Editing an antibody Fv against a DUF2190 family protein

The target was a DUF2190 family protein: MPERRITVAKNYVEDGKTIEIVATTSLKSGDLVQVGDMFAVAVTDIAAGSAGTGIAEGVFSIPKLTTEDIAVGKKVYLKDNVVQTDATGSLPYVGVVWAPAANGDETVPVKING

The starting Fv, numbered sequentially along each chain, was: VH: QVQLVQSGAEVKKPGSSVKVSCKASGGSIIGSFVSWVRQAPGQGLEWMGWILPIVDLTNYAQKFQGRVIITADESSNTAYMELNSLKSEDTAVYYCAKDNGFRLYRRLEDDDSDDYIWGQGTMVTVSS VL: DIVLTQTPLSLPVSLGDQASISCRSSQSSPFDDGGESFHWYLQKPGQSPKLLIYKASNRASGVPDRFSGSGSGTDFTLKISRVEAEDLGVYFCSQTDNGRQWTFGAGTKLELK

A model of the two together, with the target as the first chain:
């Protein structure tokens, strides 16, 4: 019986769960960071001008526009360091809402890059 | 509430290795930092390293770099710490601890209280 | 390398006394107010450490209000307004650095006179 193993394609590089981020300003652990057209969450604090590790997948508690009720599955976009559902102005896409958030809530769970 | 249960006490000879397990119940550790900390008899607490299991990312204290291997198994909800090339100075109680200082999304049933939950400790004795 | 200096290392008290324990860090927390990075633990004999105060000043679940934490930057204080017998043990301060590494103070033994 041939040996059973998981074979990856020759063009496979990595799982894509993390990405290097270079901080333009100081970043704190848990900060949402834009990386081109995508986002990552800083694993540790990263000094301005230094590189660190960002998590590029998963569900994170992200600051939201406090006045908004947001249902599960809605797309959210970054404006003024918080997420909102209104994309007006070609705002960066952050991800989809994973659990509802109410008017008055300061954060919302978002599956980033989803 | 998450509970962390560690494997039993071990007696080891110098030069050997030990692998301590830390099984979680009442919640997942996959999205949490899991740290390992040791305490030699009559001494203080010494951090050894952490793992973030969801992305299999580790960070080790410089003192243990090259000797410690921290792993996790998602299917069993268990973290492990392996310490190699044991010396008598490695005699200590070894603790695993869950860290919630990072704003990862948690399961909705997780307690929102502090999640700095520690295992009961595993005594490792290194003697000739 | 962060060094946490606890004082005193031994604190003899009578029941009902006020107690105060100091912890000084060699480096500022990433949050000057001790935010996500500074904590206090109590370890009773034969037990694992138990969280008392997180983020410098917040009491953990089930911790009586006679415990309070304060401080910012490099100087942090734990106070017990009226010591009870169940408060005896060793108190550790802890700081998480910018790589989420943990550093602990040497401990303060709170014991009866």
């Amino acid at each position: 019986m041939p040996e059973r193993r998981i074979t990856v394609a020759k063009n496979y590089v990595e799982d894509g769960k993390t990405i290097e981020i270079v901080a333009t300003t100081s970043l704190k652990s848990g900060d949402l960071v834009q990386v081109g057209d995508m986002f990552a969450v800083a694993v540790t604090d990263i000094a301005a001008g230094s590189a660190g590790t960002g998590i590029a997948e998963g569900v994170f508690s992200i600051p939201k526009l406090t006045t908004e009720d947001i249902a599960v599955g809605k797309k959210v976009y970054l404006k003024d360091n918080v997420v909102q559902t209104d994309a007006t102005g070609s705002l960066p896409y952050v991800g989809v809402v994973w659990a509802p958030a109410a008017n008055g809530d300061e954060t919302v769970p978002v599956k980033i890059n989803g | 509430q998450v509970q962390l249960v560690q494997s039993g006490a071990e007696v080891k000879k110098p030069g050997s290795s030990v692998k301590v397990s830390c099984k979680a119940s009442g919640g997942s550790i996959i999205g949490s930092f899991v740290s390992w900390v040791r305490q030699a008899p009559g001494q203080g607490l010494e951090w050894m390293g952490w793992i973030l299991p969801i992305v299999d990312l580790t960070n080790y204290a410089q003192k243990f770099q090259g000797r410690v291997i921290i792993t996790a198994d998602e299917s069993s909800n268990t973290a492990y710490m392996e310490l190699n090339s044991l010396k008598s100075e490695d005699t200590a109680v070894y603790y695993c601890a869950k860290d919630n200082g990072f704003r990862l999304y948690r399961r909705l049933e997780d307690d929102d209280s502090d999640d700095y939950i520690w295992g009961q400790g595993t005594m490792v004795t290194v003697s000739s | 390398d962060i060094v946490l200096t606890q004082t005193p290392l031994s604190l003899p008290v009578s029941l009902g006394d006020q107690a105060s324990i100091s912890c000084r860090s060699s480096q500022s927390s990433p949050f000057d107010d001790g935010g996500e990075s500074f904590h206090w633990y109590l370890q009773k004999p034969g037990q694992s450490p138990k969280l008392l105060i997180y983020k410098a000043s917040n009491r953990a679940s089930g911790v009586p209000d006679r415990f309070s934490g304060s401080g910012s930057g490099t100087d942090f204080t734990l106070k017990i307004s009226r010591v009870e017998a169940e408060d005896l043990g060793v108190y550790f301060c802890s700081q998480t650095d910018n790589g989420r590494q943990w550093t602990f103070g040497a401990g303060t033994k709170l014991e009866l006179k």

Every structure and every effect described here came from a model's predictions, and none was measured.

1. We begin with heavy-chain W50Y, in CDR-H2, which traded tryptophan for a smaller aromatic ring. The starting design could not be placed reliably on the target, so what W50 touched was unknown. The variant was predicted to bind more weakly. Its placement was also uncertain, leaving no contacts to explain the result, and the starting design remained the running best.

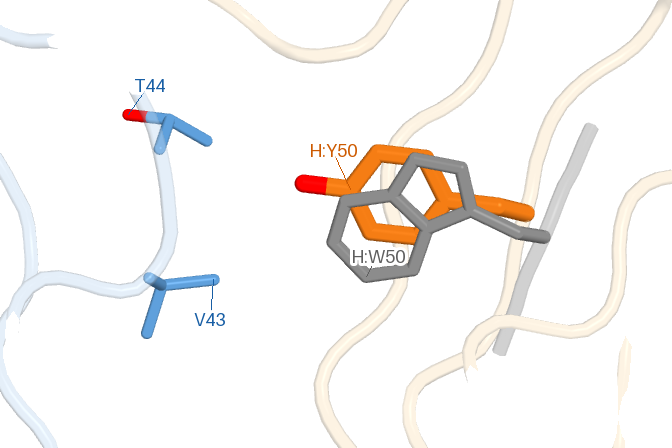
Heavy-chain W50Y is shown with the old side chain in gray, the new one in orange, and target V43 and T44 in blue. Dashes in these pictures mark polar contacts in a single prediction; only those that persist from model to model count as bonds in the text.

2. Next came heavy-chain R103I and Y105L, which replaced a charged and an aromatic side chain in CDR-H3 with aliphatic ones. Neither old residue had a known partner. The pair was predicted to weaken binding and was dropped. Making the loop more hydrophobic at these positions produced no settled binding mode.

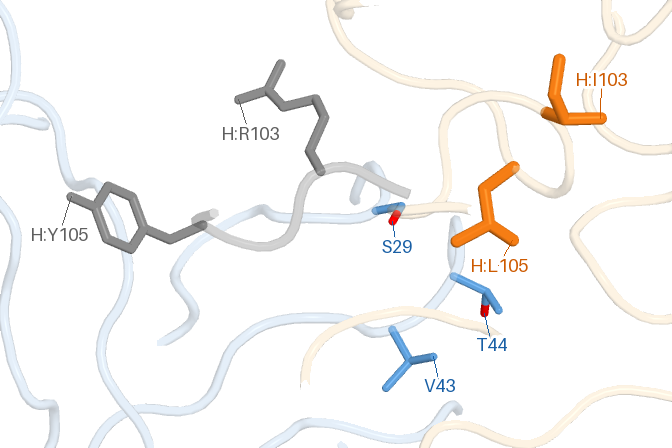
Heavy-chain R103I and Y105L appear with target S29, V43 and T44, the old binder laid onto the new pose.

3. Heavy-chain W50A cut the CDR-H2 tryptophan, its contacts still unknown, down to a methyl group. The modelled interface deteriorated, and W50 stayed. Since tyrosine had also fared worse, the large indole may have helped shape the binding surface, though no dependable structure supported that inference.

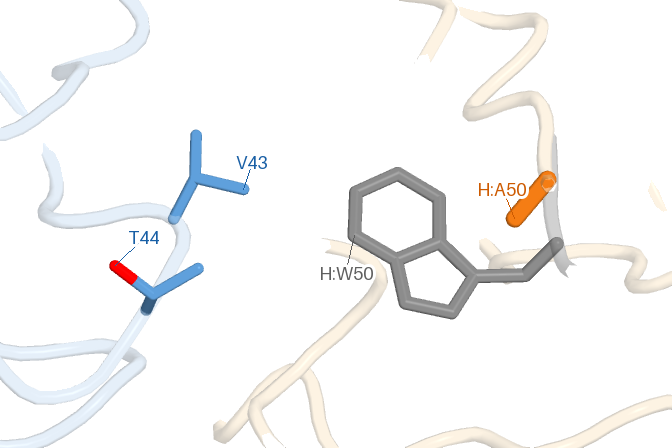
Heavy-chain W50A is shown with target V43 and T44.

4. Further along CDR-H2, heavy-chain V55L lengthened a hydrophobic side chain and L57R introduced a positive charge, both at positions without established contacts. This variant was predicted to bind more weakly and was set aside. It had no clear position on the target, and the effects of the two edits could not be separated.

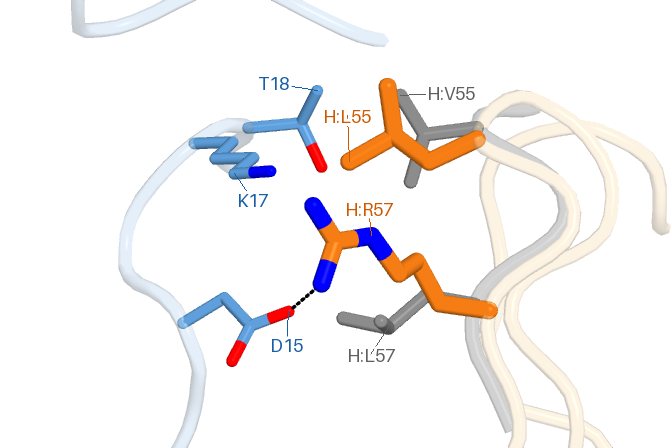
Heavy-chain V55L and L57R appear with target D15, K17 and T18, the old binder laid onto the new pose.

5. Heavy-chain L52H put a polar ring into CDR-H2, while heavy-chain L104I moved a side-chain branch closer to the CDR-H3 backbone. Neither leucine had an identifiable partner. Together the edits were predicted to weaken binding, so both leucines stayed. The docking remained too uncertain to suggest why.

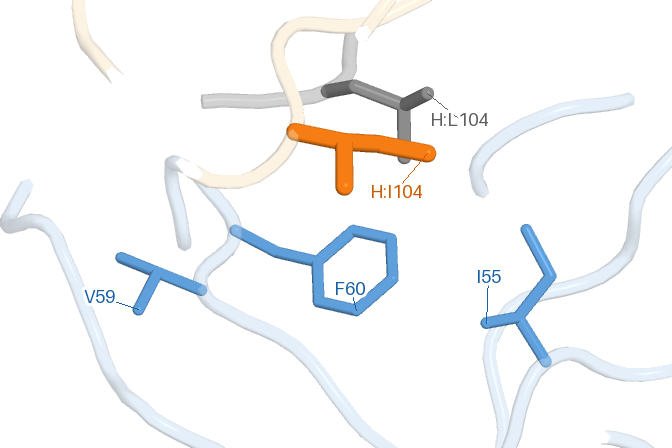
Heavy-chain L104I is shown with target I55, V59 and F60.

6. Heavy-chain F33E exchanged an aromatic ring in CDR-H1 for an acid, and light-chain G99V gave a flexible CDR-L3 position a branched side chain. The original contacts were unknown. The modelled interface deteriorated, and neither edit was kept. Either the lost ring or a stiffer loop could have been responsible, but there was no trustworthy structure to consult.

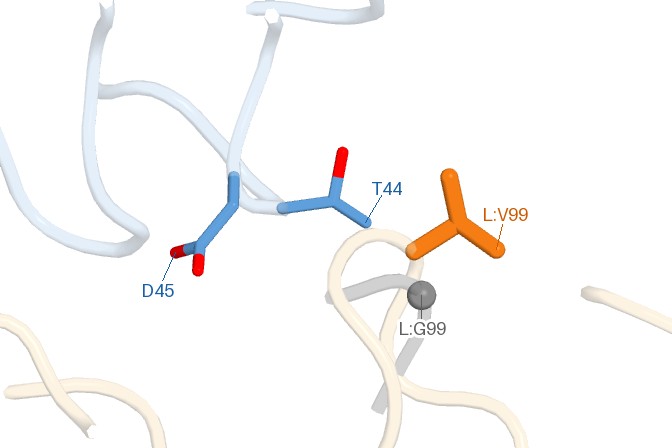
Light-chain G99V is shown with target T44 and D45.

7. Heavy-chain F102M, in CDR-H3, came with light-chain N98R, in CDR-L3. A rigid ring became a flexible chain and a short amide became a long cation, again with no known contacts beforehand. Predicted binding weakened, so the running best was unchanged. The variant's orientation was unresolved, as was the cause.

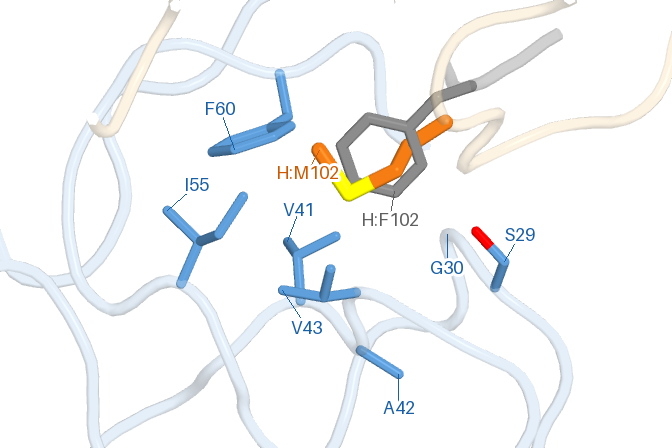
Heavy-chain F102M is shown with target S29, G30, V41, A42, V43, I55 and F60.

8. Heavy-chain W50V and light-chain F31G removed aromatic side chains of undetermined role from CDR-H2 and CDR-L1. The variant was predicted to bind more weakly and was discarded. No reliable contacts emerged. The result agreed with the earlier W50 replacements, although the glycine might also have contributed.

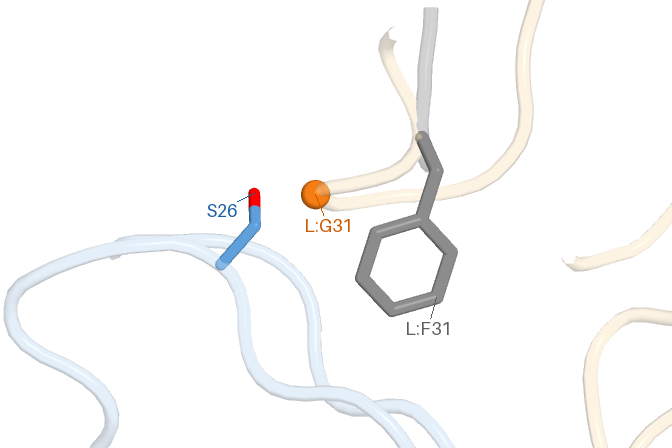
Light-chain F31G appears with target S26, the old binder laid onto the new pose.

9. Heavy-chain Y105R put a positive charge into CDR-H3, and light-chain F31V put a compact hydrophobic residue into CDR-L1. Neither aromatic residue had a known partner. The pair was predicted to strengthen binding, and this variant became the running best. The Fv now had a definite placement, with light-chain V31 against target S26 and D45, and heavy-chain R105 grazing target F60 and S61. Valine may have fitted those target loops better than a bulky ring while offering packing that glycine could not, but the gain belonged to the pair.

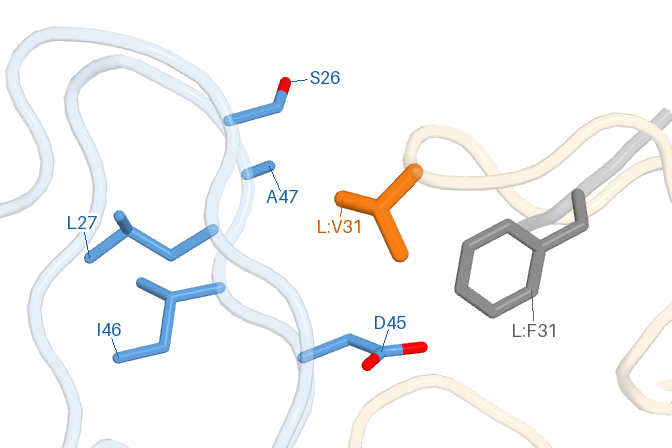
Light-chain F31V appears with target S26, L27, D45, I46 and A47, the old binder laid onto the new pose.

10. On that background came heavy-chain V55G and R106K. V55 had rested against target K17, T18 and I55, while R106, in CDR-H3, had only brushed target V59. Predicted binding was essentially unchanged, and the edits were not carried forward. G55 kept faint contact with target T18 and I55, K106 had no consistent partner, and heavy-chain F102 gained packing against target A42. That gain may have offset the loss of the valine.

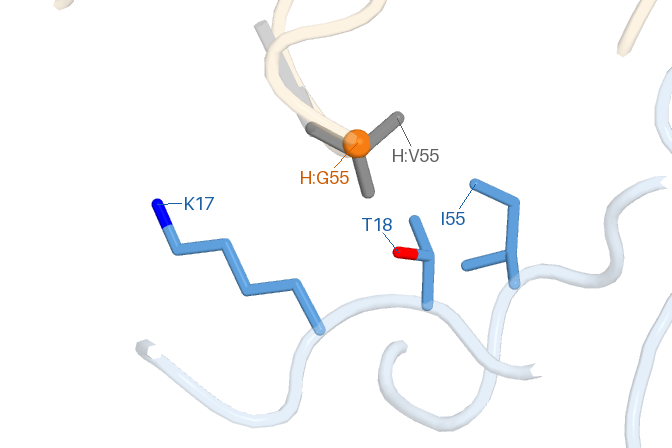
Heavy-chain V55G is shown with target K17, T18 and I55.

11. Heavy-chain L57F and F102Y enlarged two packing residues. L57 had lain against target V43 and T53, and F102 against target G30, V41, V43, I55 and F60. The modelled interface deteriorated, and the running best stood. The variant could no longer be placed with confidence. A hydroxyl group may have been costly to bury on such a nonpolar patch, or the ring at position 57 may have been too bulky.

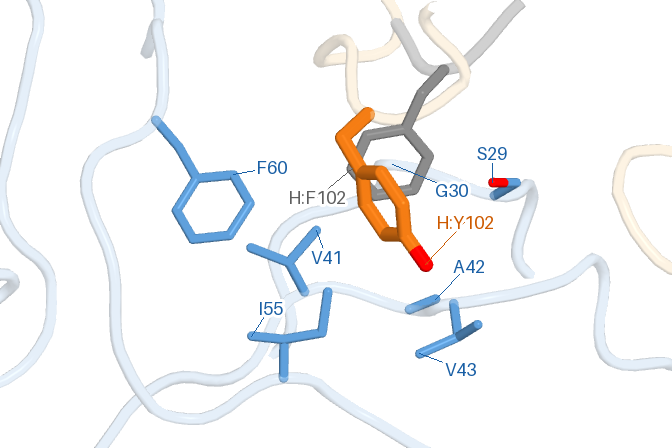
Heavy-chain F102Y is shown with target S29, G30, V41, A42, V43, I55 and F60.

12. Heavy-chain F33T and L104E made two hydrophobic positions polar. F33 had packed against target V43, and L104 against target G30. These edits were predicted to weaken binding and were dropped. The defined binding mode disappeared, plausibly because threonine covered less of V43 or because glutamate brought a charge to a surface that could not pair with it.

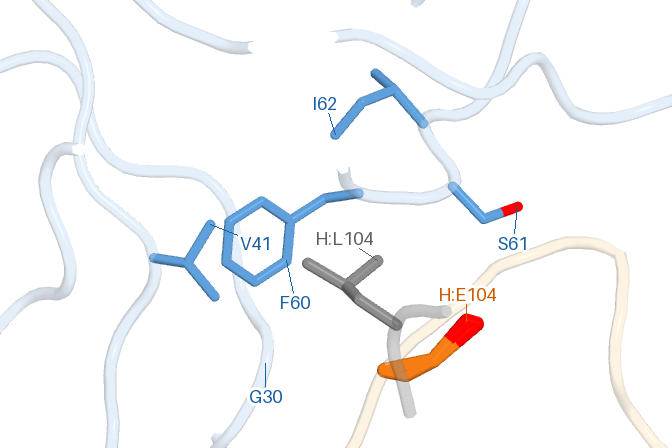
Heavy-chain L104E appears with target G30, V41, F60, S61 and I62, the variant laid onto the earlier design's pose.

13. Heavy-chain W50Y was then combined with light-chain R100S, in CDR-L3. W50 had made only glancing contact with target V43 and T44, whereas R100 had hydrogen-bonded to target S29 and leaned on T44. The variant was predicted to bind more weakly and was not kept. Its placement became uncertain. Serine was probably too short to reproduce the arginine's contacts, but W50Y had already been unfavorable alone in the starting design.

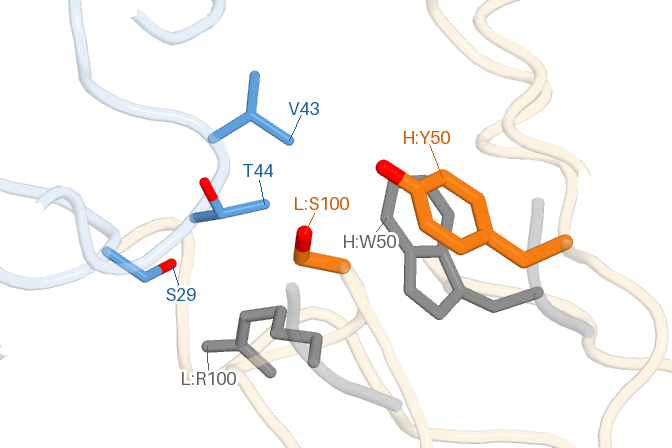
Light-chain R100S and heavy-chain W50Y are shown with target S29, V43 and T44.

14. Heavy-chain R106L, a single edit, replaced the CDR-H3 arginine that had brushed target V59. The modelled interface improved, giving a new running best. L106 settled against target L32, P63, L78 and N81. Nearby, heavy-chain R105 gained packing on target K28 and a backbone-to-backbone hydrogen bond with target G30, and heavy-chain F102 reached target A42, although light-chain R100 lost its bond to target S29. Leucine apparently suited a largely hydrophobic patch that neither arginine nor lysine had engaged, and it may have drawn the neighboring backbone into place.

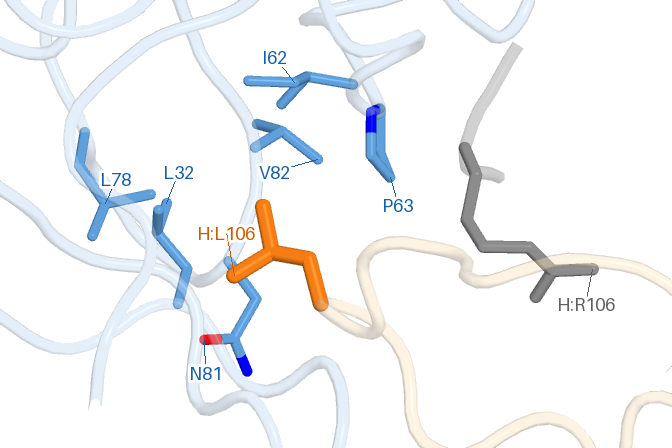
Heavy-chain R106L appears with target L32, I62, P63, L78, N81 and V82, the old binder laid onto the new pose.

15. Light-chain D32R reversed a charge in CDR-L1, and light-chain G99N added an amide to CDR-L3. D32 had been in marginal contact with target K28, and G99 with target T44. The variant was predicted to bind more tightly and became the running best. R32 packed against target K28 and D45 and formed a salt bridge with D45, despite lying near the positive charge of K28. N99 still only skimmed T44, and light-chain R100 regained its bond to target S29. The salt bridge seemed the likeliest explanation, though neither edit was tested alone.

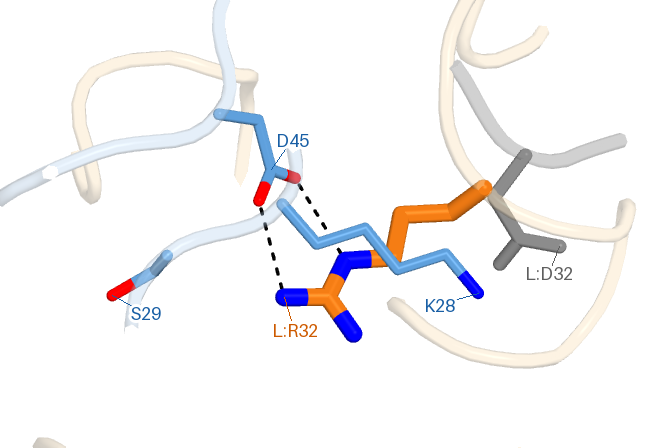
Light-chain D32R is shown with target K28, S29 and D45.

16. Heavy-chain I54M, in CDR-H2, was paired with heavy-chain L108D, in CDR-H3. I54 had just reached target I55, and L108 had made no lasting contact. The edits were predicted to strengthen binding, and both were kept. M54 packed against target I55 and F60, suggesting that a longer, unbranched side chain reached this hydrophobic surface more easily. D108 had no steady partner, so the contacts did not explain any contribution it made.

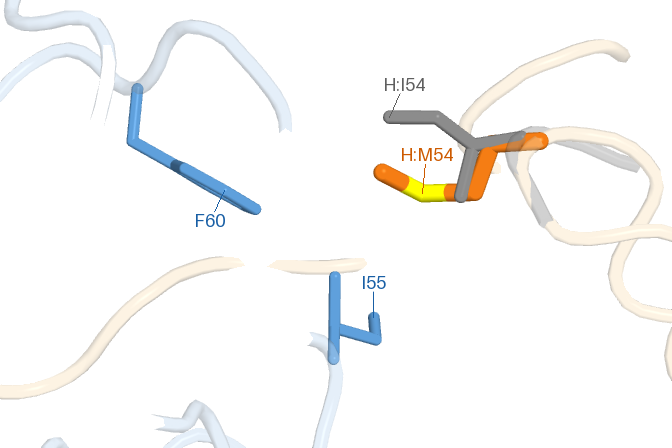
Heavy-chain I54M is shown with target I55 and F60.

That variant was the overall best, with a confidently modelled interface, and it was predicted to bind far more tightly than the start. It carried heavy-chain I54M, Y105R, R106L and L108D, together with light-chain F31V, D32R and G99N.

Its sequence was: VH: QVQLVQSGAEVKKPGSSVKVSCKASGGSIIGSFVSWVRQAPGQGLEWMGWILPMVDLTNYAQKFQGRVIITADESSNTAYMELNSLKSEDTAVYYCAKDNGFRLRLRDEDDDSDDYIWGQGTMVTVSS VL: DIVLTQTPLSLPVSLGDQASISCRSSQSSPVRDGGESFHWYLQKPGQSPKLLIYKASNRASGVPDRFSGSGSGTDFTLKISRVEAEDLGVYFCSQTDNNRQWTFGAGTKLELK

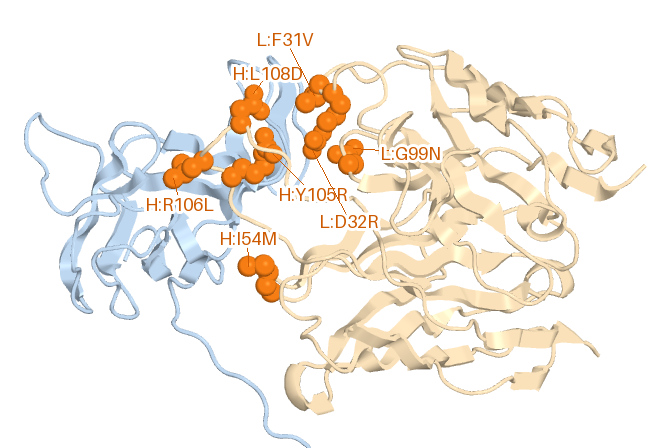
The whole final complex is shown with the target in pale blue, the binder in pale orange, and side chains that differ from the start as orange spheres.

So what did this target want from a binder? Above all, the predictions favored hydrophobic side chains over its strands. In the final model, heavy-chain F102 covered target G30, V41, V43, I55 and F60, heavy-chain L104 lay on L32, V41, F60 and I62, and heavy-chain L106 met L32, P63, L78, N81 and V82. Leucine at 106 was the only gain traced to a single edit. Around this core, heavy-chain F33 and L57 packed on target V43, while heavy-chain M54 and V55 met target I55.

Around the neighboring target loops, the predictions favored matched polar groups. Heavy-chain R105 formed a salt bridge with target D31 and backbone hydrogen bonds with G30 and L32. Light-chain R32 paired with target D45, light-chain E36 with target K28, and light-chain R100 with target S29. Light-chain N98 bonded to target D45 backbone to backbone, and the compact light-chain V31 packed alongside.

The things to avoid, by these predictions, were a smaller residue in place of heavy-chain W50 and a positive charge at heavy-chain 106. Variants that added polarity at heavy-chain 33, 57, 102 or 104, or shortened light-chain R100, also fared worse, although each of those warnings came from paired edits.